# Editing a nanobody against a DUF4258 protein

Our target is a DUF4258 domain-containing protein from Cyanophyceae.

Target sequence: MNTHKQIQQIAATDELLDQAITLTPIRKPKDLNHLQRRQQQRAISNDMIRVAIAYGQQRSDRHGAIIYTLSDRQLKTSPYAKFTDTLRGLQVICLQDFQNLQILTTYWNFDSKRKARK

Starting nanobody, numbered sequentially: EVQLQASGGGFVQPGGSLRLSCAASGADFNLPAMGWFRQAPGKEREFVSAINLRIFTKHYYADSVKGRFTISRDNSKNTVYLQMNSLRAEDTATYYCAWLYLLRGEPRAPYWGQGTQVTVSS

The two are predicted to dock like this:
Amino acid sequence: MNTHKQIQQIAATDELLDQAITLTPIRKPKDLNHLQRRQQQRAISNDMIRVAIAYGQQRSDRHGAIIYTLSDRQLKTSPYAKFTDTLRGLQVICLQDFQNLQILTTYWNFDSKRKARK
Amino acid sequence: EVQLQASGGGFVQPGGSLRLSCAASGADFNLPAMGWFRQAPGKEREFVSAINLRIFTKHYYADSVKGRFTISRDNSKNTVYLQMNSLRAEDTATYYCAWLYLLRGEPRAPYWGQGTQVTVSS
Repeated sequence: MNTHKQIQQIAATDELLDQAITLTPIRKPKDLNHLQRRQQQRAISNDMIRVAIAYGQQRSDRHGAIIYTLSDRQLKTSPYAKFTDTLRGLQVICLQDFQNLQILTTYWNFDSKRKARK
Repeated sequence: EVQLQASGGGFVQPGGSLRLSCAASGADFNLPAMGWFRQAPGKEREFVSAINLRIFTKHYYADSVKGRFTISRDNSKNTVYLQMNSLRAEDTATYYCAWLYLLRGEPRAPYWGQGTQVTVSS
């Protein structure tokens, strides 16, 4: 079973993942599938996005965006600790609209993303 | 590192009330959920209540405390409270504040603080 599928199985049972959060693009870009293409290009699943929102370190920028970052610290004490090499450095950038989150984009933070080392 | 400080335990008669507090401290740490477990002598530690600290607040209660206990948070997101009303002798236990997650309704606490004693006795 590959790592993404193992993450999916845990995520399906994880009650801290808000399954009601709609992963919709905030804008109508020229390409309606913009978020989906970015996820495929970066190997980022919807469940990984939900993990980052539930467990990631949260900060706000000056323009009202909310940024969630999965670091080793957050992952170590989560159900996803054994997948740290897969998940570390994931950033999810959202805008909050009342009680909804709209996903603006996702990135890997390559400065914090690293292979396991001795 | 995150430290969890529980307080508010004490001695109370049946039917009485107590309010427990749990403060989280530590640099630059956002907790996903905090809650309470309790352990009576000779018994296994059991889940009491939890609150999701993220975007959308959600409350969780063990069946044995529903309607009597209320979990809440302050606006700073780093302190949770457990208001315990209509206390019974069977609520006597050491109460532990914890950082937790829930899988299929089963809570796990990878990190928790020192306990505070609650004693309900006539």

Every structure and effect we discuss is a model's prediction, plausible but untested by experiment.

## Design 1: R54F and W99T

R54F with W99T is predicted to disfavor binding relative to our first incumbent, the starting nanobody. In CDR2, R54 hydrogen-bonds to the backbone of target A54 and G56, which phenylalanine's side chain cannot do. In CDR3, W99 rests against target T77. The variant cannot be placed reliably, so either loss could matter.

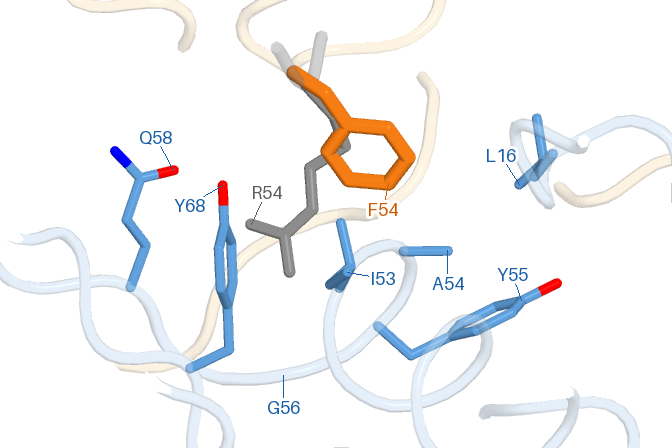
R54F near target A54, Y55 and G56, with the old side chain gray, the new one orange and target residues blue. Throughout, dashed lines are the polar contacts of just the one model drawn; the discussion ignores those that don't recur across predictions.

## Design 2: Y101R and L103F

Next come Y101R and L103F, probably far looser than the incumbent. Both sit in CDR3: Y101 lies against target Y55, S78 and P79, and L103 against target T13, D14 and P79. No dependable pose emerges, but added charge or bulk may suit this shared surface poorly.

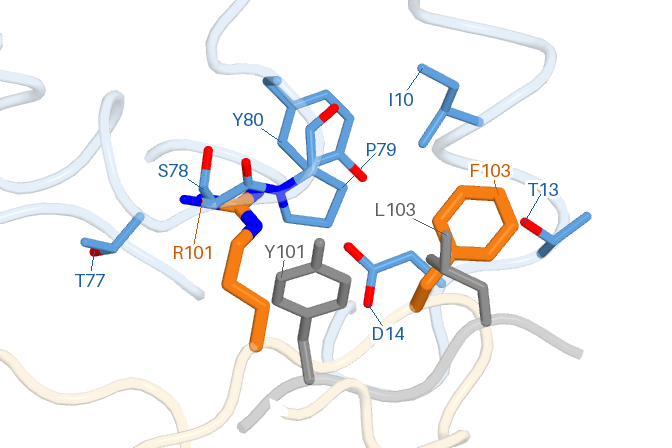
Y101R and L103F, laid onto the earlier pose, near target T13, D14, S78 and P79.

## Design 3: W99Q and L103N

Placed in the incumbent, W99Q and L103N shift predicted binding very unfavorably. Polar amides replace the hydrophobic side chains touching target T77 and P79. The model settles on no clear arrangement, so lost nonpolar contact is only our inference.

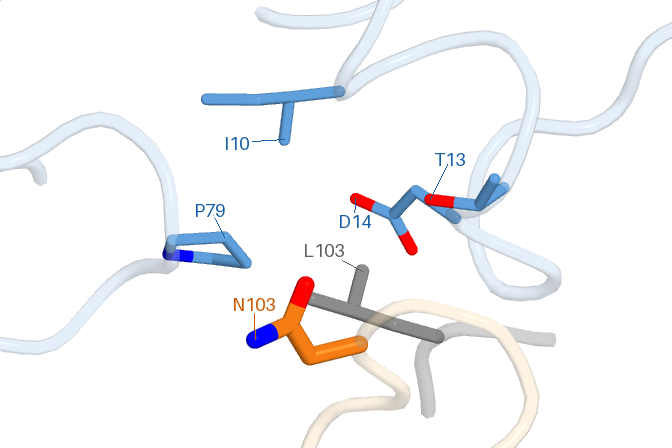
L103N near target I10, T13, D14 and P79.

## Design 4: F56S and G105I

Against the incumbent, the F56S and G105I variant loses heavily on predicted affinity. Serine removes the CDR2 ring that leans on target Q99. Isoleucine may constrain CDR3 where G105's backbone hydrogen-bonds to target E15. With the pose uncertain, we cannot separate the two.

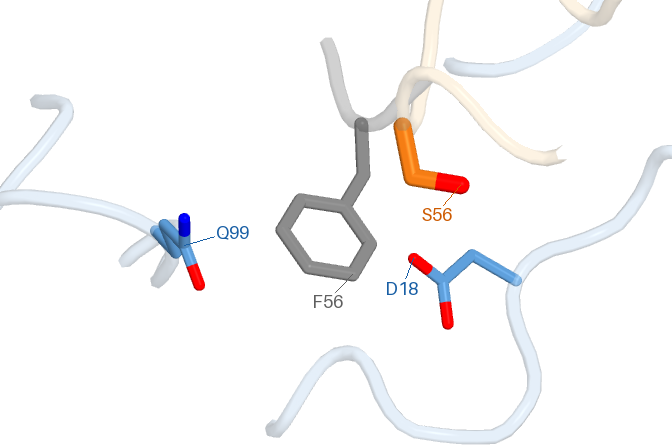
F56S, laid onto the earlier pose, near target D18 and Q99.

## Design 5: P32E and Y101L

Predicted binding with P32E and Y101L worsens sharply. P32, in CDR1, sits against target L16 and Y55, an unpromising place for a charge. Leucine at binder position 101 keeps hydrophobic character but gives up the ring. Again, we get no trustworthy pose.

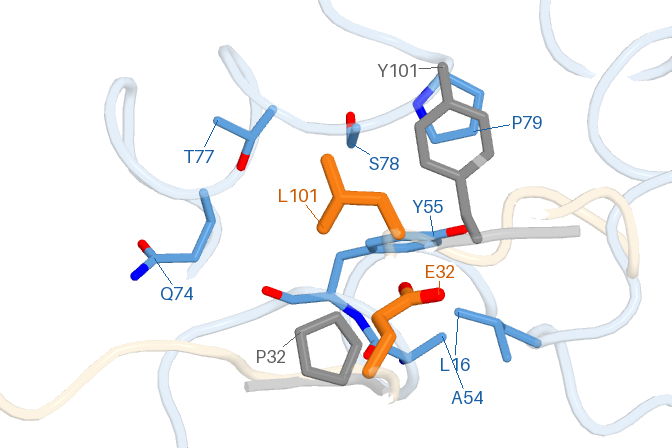
Y101L and P32E, laid onto the earlier pose, near target L16, Y55 and P79.

## Design 6: R54K and L102I

R54K with L102I is predicted to favor binding. Lysine keeps contact with target A54 and the hydrogen bond to G56's backbone, though not the bond to A54. In CDR3, I102 touches target E15 and pairs with its backbone, just as leucine does. These contacts don't explain the gain, but both edits carry forward in the new incumbent.

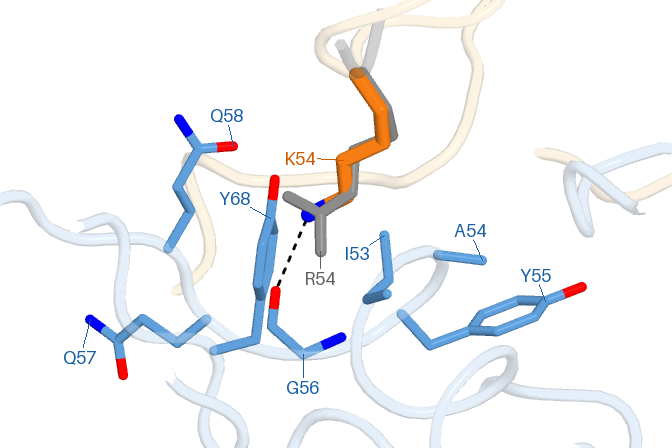
R54K near target A54, Y55 and G56.

## Design 7: F56I and Y101Q

Now take F56I and Y101Q, probably much looser than the incumbent. Here F56 reaches target D18, I21, Q99, N100 and L101, while binder Y101 still meets target Y55, S78 and P79. The variant has no reliable placement; perhaps these surfaces need broad, flat rings.

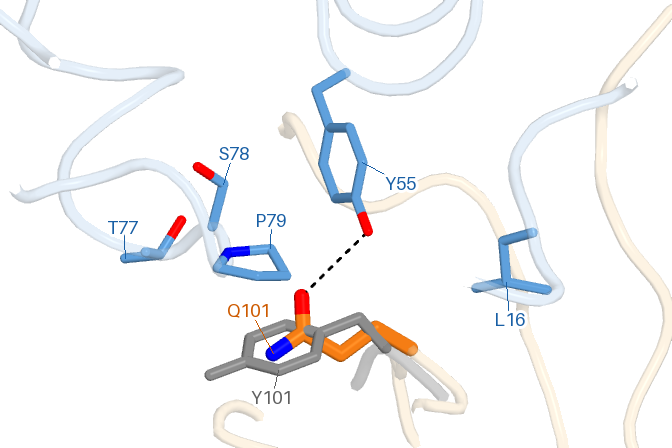
Y101Q near target Y55, S78 and P79.

## Design 8: K54W and R104L

In the incumbent, K54W and R104L move predicted binding strongly the wrong way. Tryptophan abandons target A54 and the G56 hydrogen bond, lying instead against A20, I21 and I53. In CDR3, L104 preserves arginine's contact and backbone pairing with target T13. That points toward binder position 54, without isolating it.

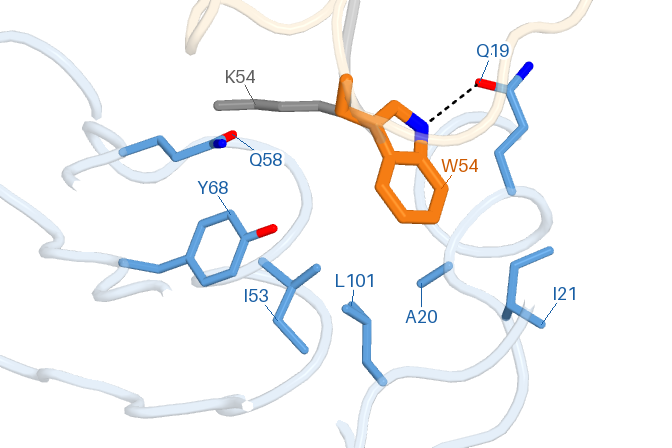
K54W near target A20, I21 and I53.

## Design 9: L103H and P110T

The L103H and P110T variant trails the incumbent badly on predicted affinity. L103 touches target D14 and P79, and P110, later in CDR3, touches target T77. Both replacements are more polar, which may weaken these contacts, although the model offers no firm pose to check.

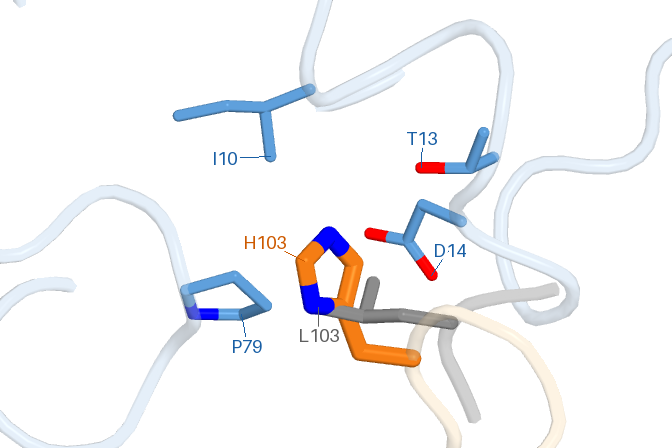
L103H near target D14 and P79.

## Design 10: I55Y and L103V

With I55Y and L103V, predicted binding improves. In CDR2, I55 touches target strand residues Q96 and L101. Tyrosine keeps those, adds I53 and Q99, and hydrogen-bonds to D18, plausibly suiting a site that is partly oily and partly polar. V103 retains target D14 and P79 and adds I10.

Elsewhere, framework Y60 meets target E15 and binder R104 gains a backbone hydrogen bond to T13, while the bonds from binder K54 to G56 and binder G105 to E15 disappear. Neither edit earns sole credit, and both enter the incumbent.

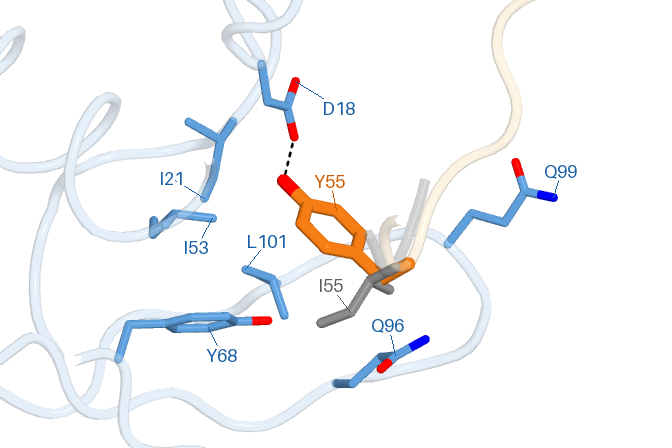
I55Y near target D18, I53, Q96, Q99 and L101.

## Design 11: D28G and L31I

D28G with L31I, both in CDR1, is expected to disfavor binding. D28 hydrogen-bonds to target Q57, which glycine only grazes. L31 rests on target Y55, whereas isoleucine makes no lasting contact. Both losses could contribute.

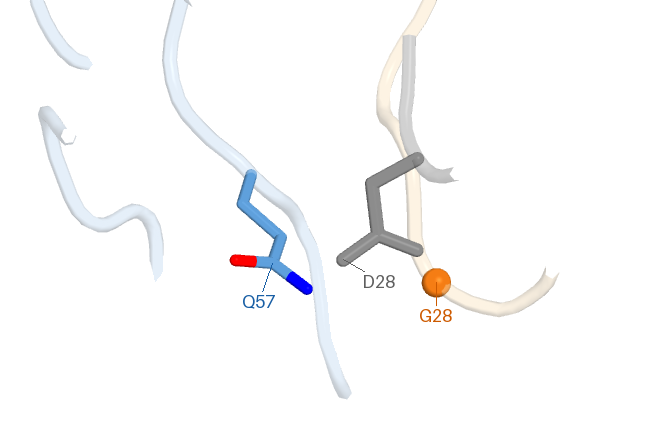
D28G near target Q57, with the old binder laid onto the new pose.

## Design 12: K54M and Y55V

Consider K54M and Y55V, probably far looser than the incumbent. Methionine touches target L16 and A54 but lacks lysine's hydrogen bond, which in the incumbent now goes to A54's backbone. Valine keeps only target L101, forfeiting the D18 bond. Binder R104 also loses a backbone bond to T13. Nonpolar contact alone seems a poor substitute here.

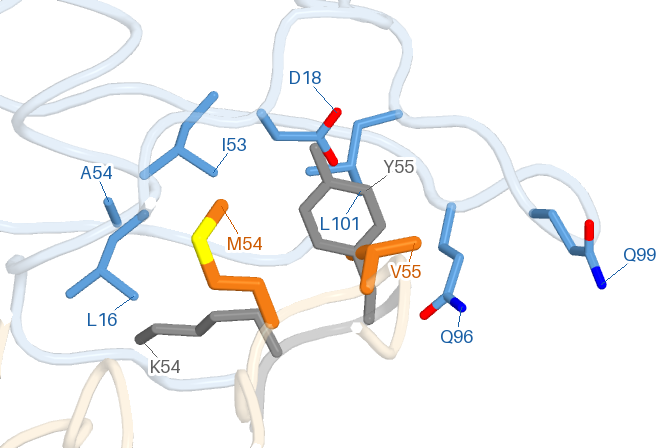
Y55V and K54M near target L16, D18, A54 and L101.

## Design 13: Y55W and P110Y

Adding Y55W and P110Y to the incumbent shifts predicted binding unfavorably. Tryptophan lies against target I21, Q99, N100 and L101, without the D18 bond. Y110 meets target T77, which proline now only brushes. Binder N30 and K54 gain hydrogen bonds to the target backbone and W99 regains T77, while binder L31 leaves target Y55. These gains apparently fail to offset the losses.

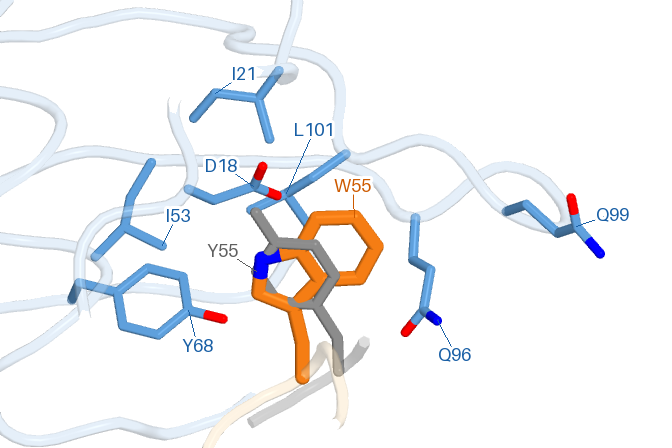
Y55W near target D18, I21, Q99 and L101.

## Design 14: Y55S and I102D

Compared with the incumbent, Y55S with I102D loses by a wide margin on predicted affinity. The pose is unresolved, so we reason from chemistry. Serine has a hydroxyl but probably lacks the reach to target D18, and aspartate brings a negative charge beside target E15.

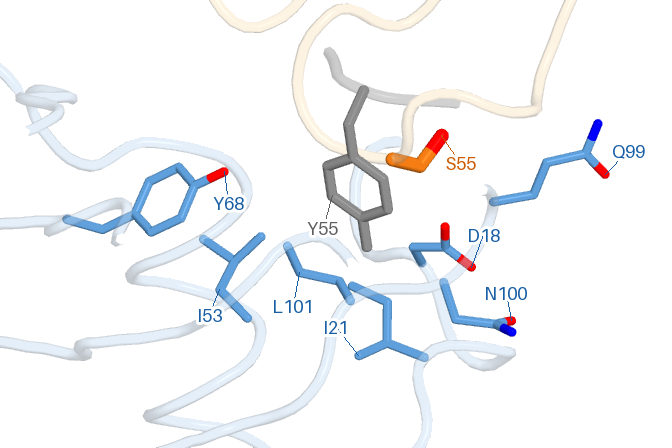
Y55S near target D18, I53, Q99 and L101.

## Design 15: T57S and K58R

Predicted binding with T57S and K58R roughly holds. In CDR2, T57 only skims target Q99, and serine has no steady partner. Arginine turns K58's faint contact with target E15 into a hydrogen bond to its backbone. Binder F29 also gains target T77, and binder N30 bonds to G56's backbone. The additions bring no clear benefit, so the incumbent stays.

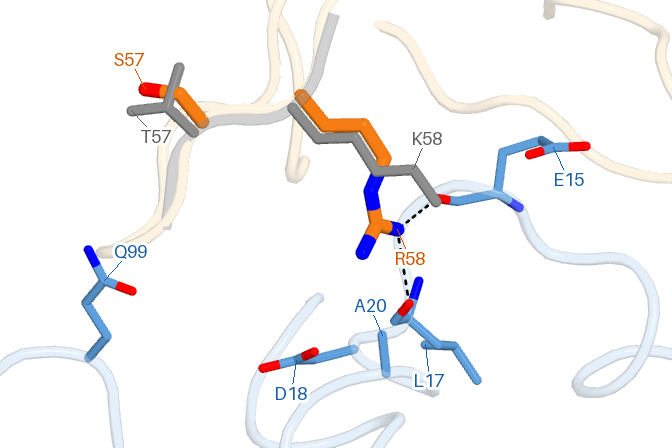
K58R and T57S near target E15 and Q99.

## Design 16: P32E and V103E

P32E with V103E is predicted to disfavor binding strongly. P32 contacts target L16, A54 and Y55, and V103 contacts target I10, D14 and P79. We have no convincing pose, but burying carboxylates in these largely nonpolar spots, one beside acidic D14, is likely costly.

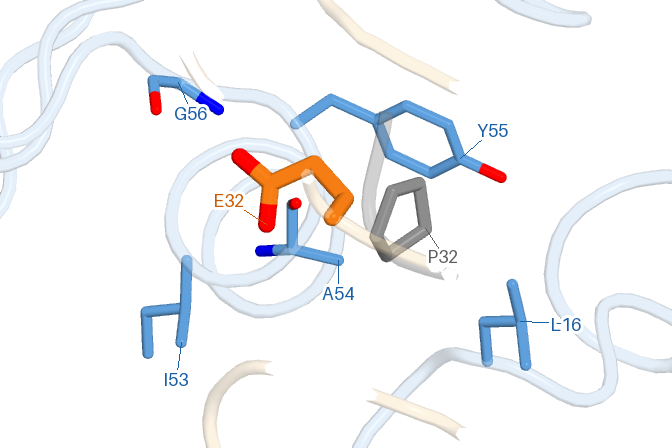
P32E, laid onto the earlier pose, near target L16, A54 and Y55.

## Design 17: T57V and I102F

Here are T57V and I102F, probably much looser than the incumbent. T57 hardly engages target Q99, whereas I102 pairs backbones with target E15. A bulky ring might disturb that pairing, though the uncertain pose leaves this open.

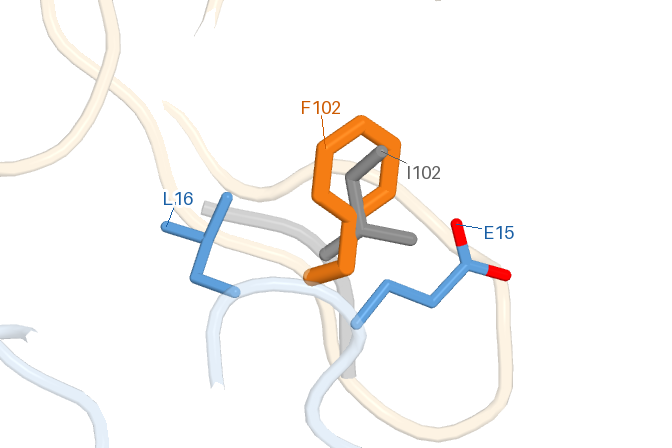
I102F near target E15 and L16.

## Design 18: N30P and W99H

N30P and W99H, placed in the incumbent, shift predicted binding favorably. In CDR1, N30 touches target Q74 and hydrogen-bonds to T77; proline only grazes them. Neither W99 nor H99 holds a steady target contact. Meanwhile, binder D28 gains target R73 and binder N52 gains target L16. The benefit may be indirect, perhaps through loop shape, and both edits join the incumbent.

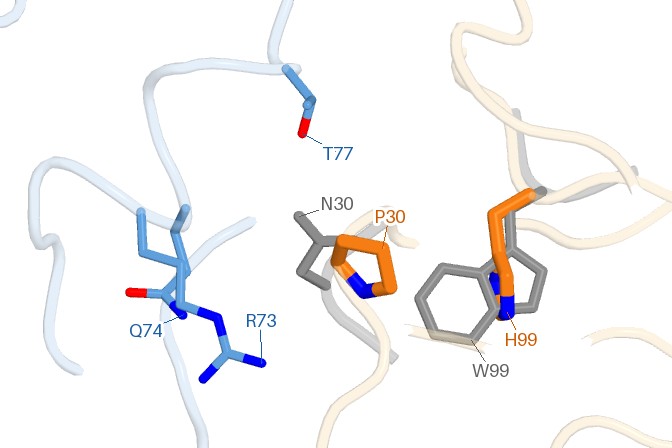
N30P and W99H near target R73, Q74 and T77.

## Design 19: F56P and Y101H

Against the incumbent, the F56P and Y101H variant falls far behind on predicted affinity. Proline removes the aromatic ring beside target D18 and Q99. Histidine offers a smaller, more polar ring to target Y55, S78 and P79. No reliable pose results, so either could be responsible.

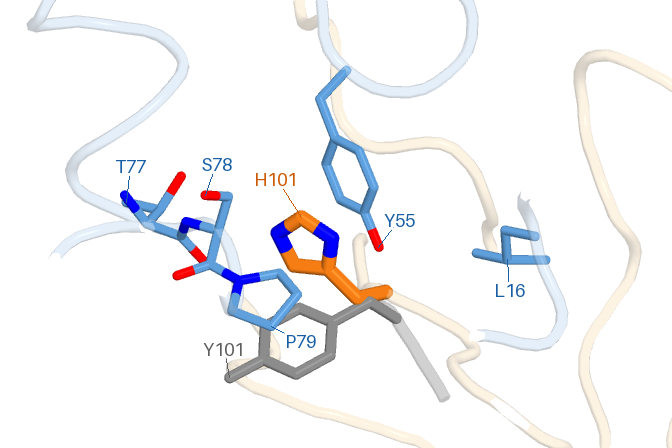
Y101H, laid onto the earlier pose, near target Y55, S78 and P79.

## What this target wants

Design 18 is our best overall, carrying N30P, R54K, I55Y, W99H, L102I and L103V. Its predicted binding is far better than the start's, and its interface is modelled with confidence.

Final sequence: EVQLQASGGGFVQPGGSLRLSCAASGADFPLPAMGWFRQAPGKEREFVSAINLKYFTKHYYADSVKGRFTISRDNSKNTVYLQMNSLRAEDTATYYCAHLYIVRGEPRAPYWGQGTQVTVSS

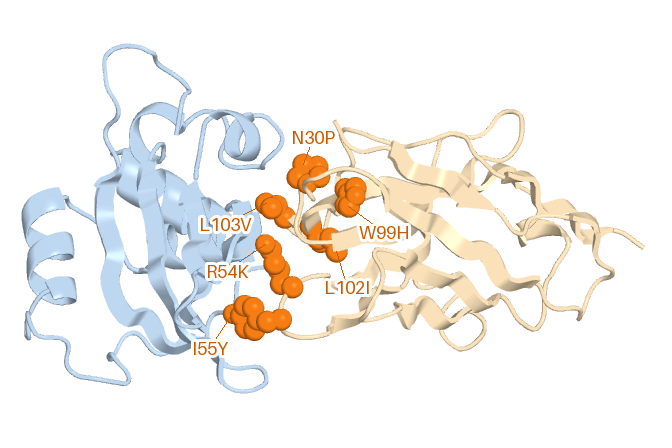
The final complex, with the target pale blue, the binder pale orange and side chains that differ from the start as orange spheres.

Edits always come in pairs, so preferences at single positions remain inferences. In CDR3, the predictions favor tyrosine at 101 against target Y55, S78 and P79, followed by aliphatic side chains such as I102 and V103. Those accompany backbone pairing from binder I102 and R104 to target E15 and T13.

In CDR2, they favor lysine at 54 near target A54, tyrosine at 55 to bond with target D18 while covering I53 and L101, and phenylalanine at 56 against target Q99. In CDR1, they favor keeping L31 and P32 against target Y55. Around this core, binder D28 and K58 form salt bridges with target R73 and E15, and framework Y60 bonds to E15's backbone.

The predictions argue against acids at binder positions 32, 102 and 103, aromatic rings at 102 and 103, polar residues at 103, hydrophobic replacements at 54, and trading away Y55, F56 or Y101. Above all, they favor side chains matched to their site in size and polarity, since extra contacts alone do not reliably help.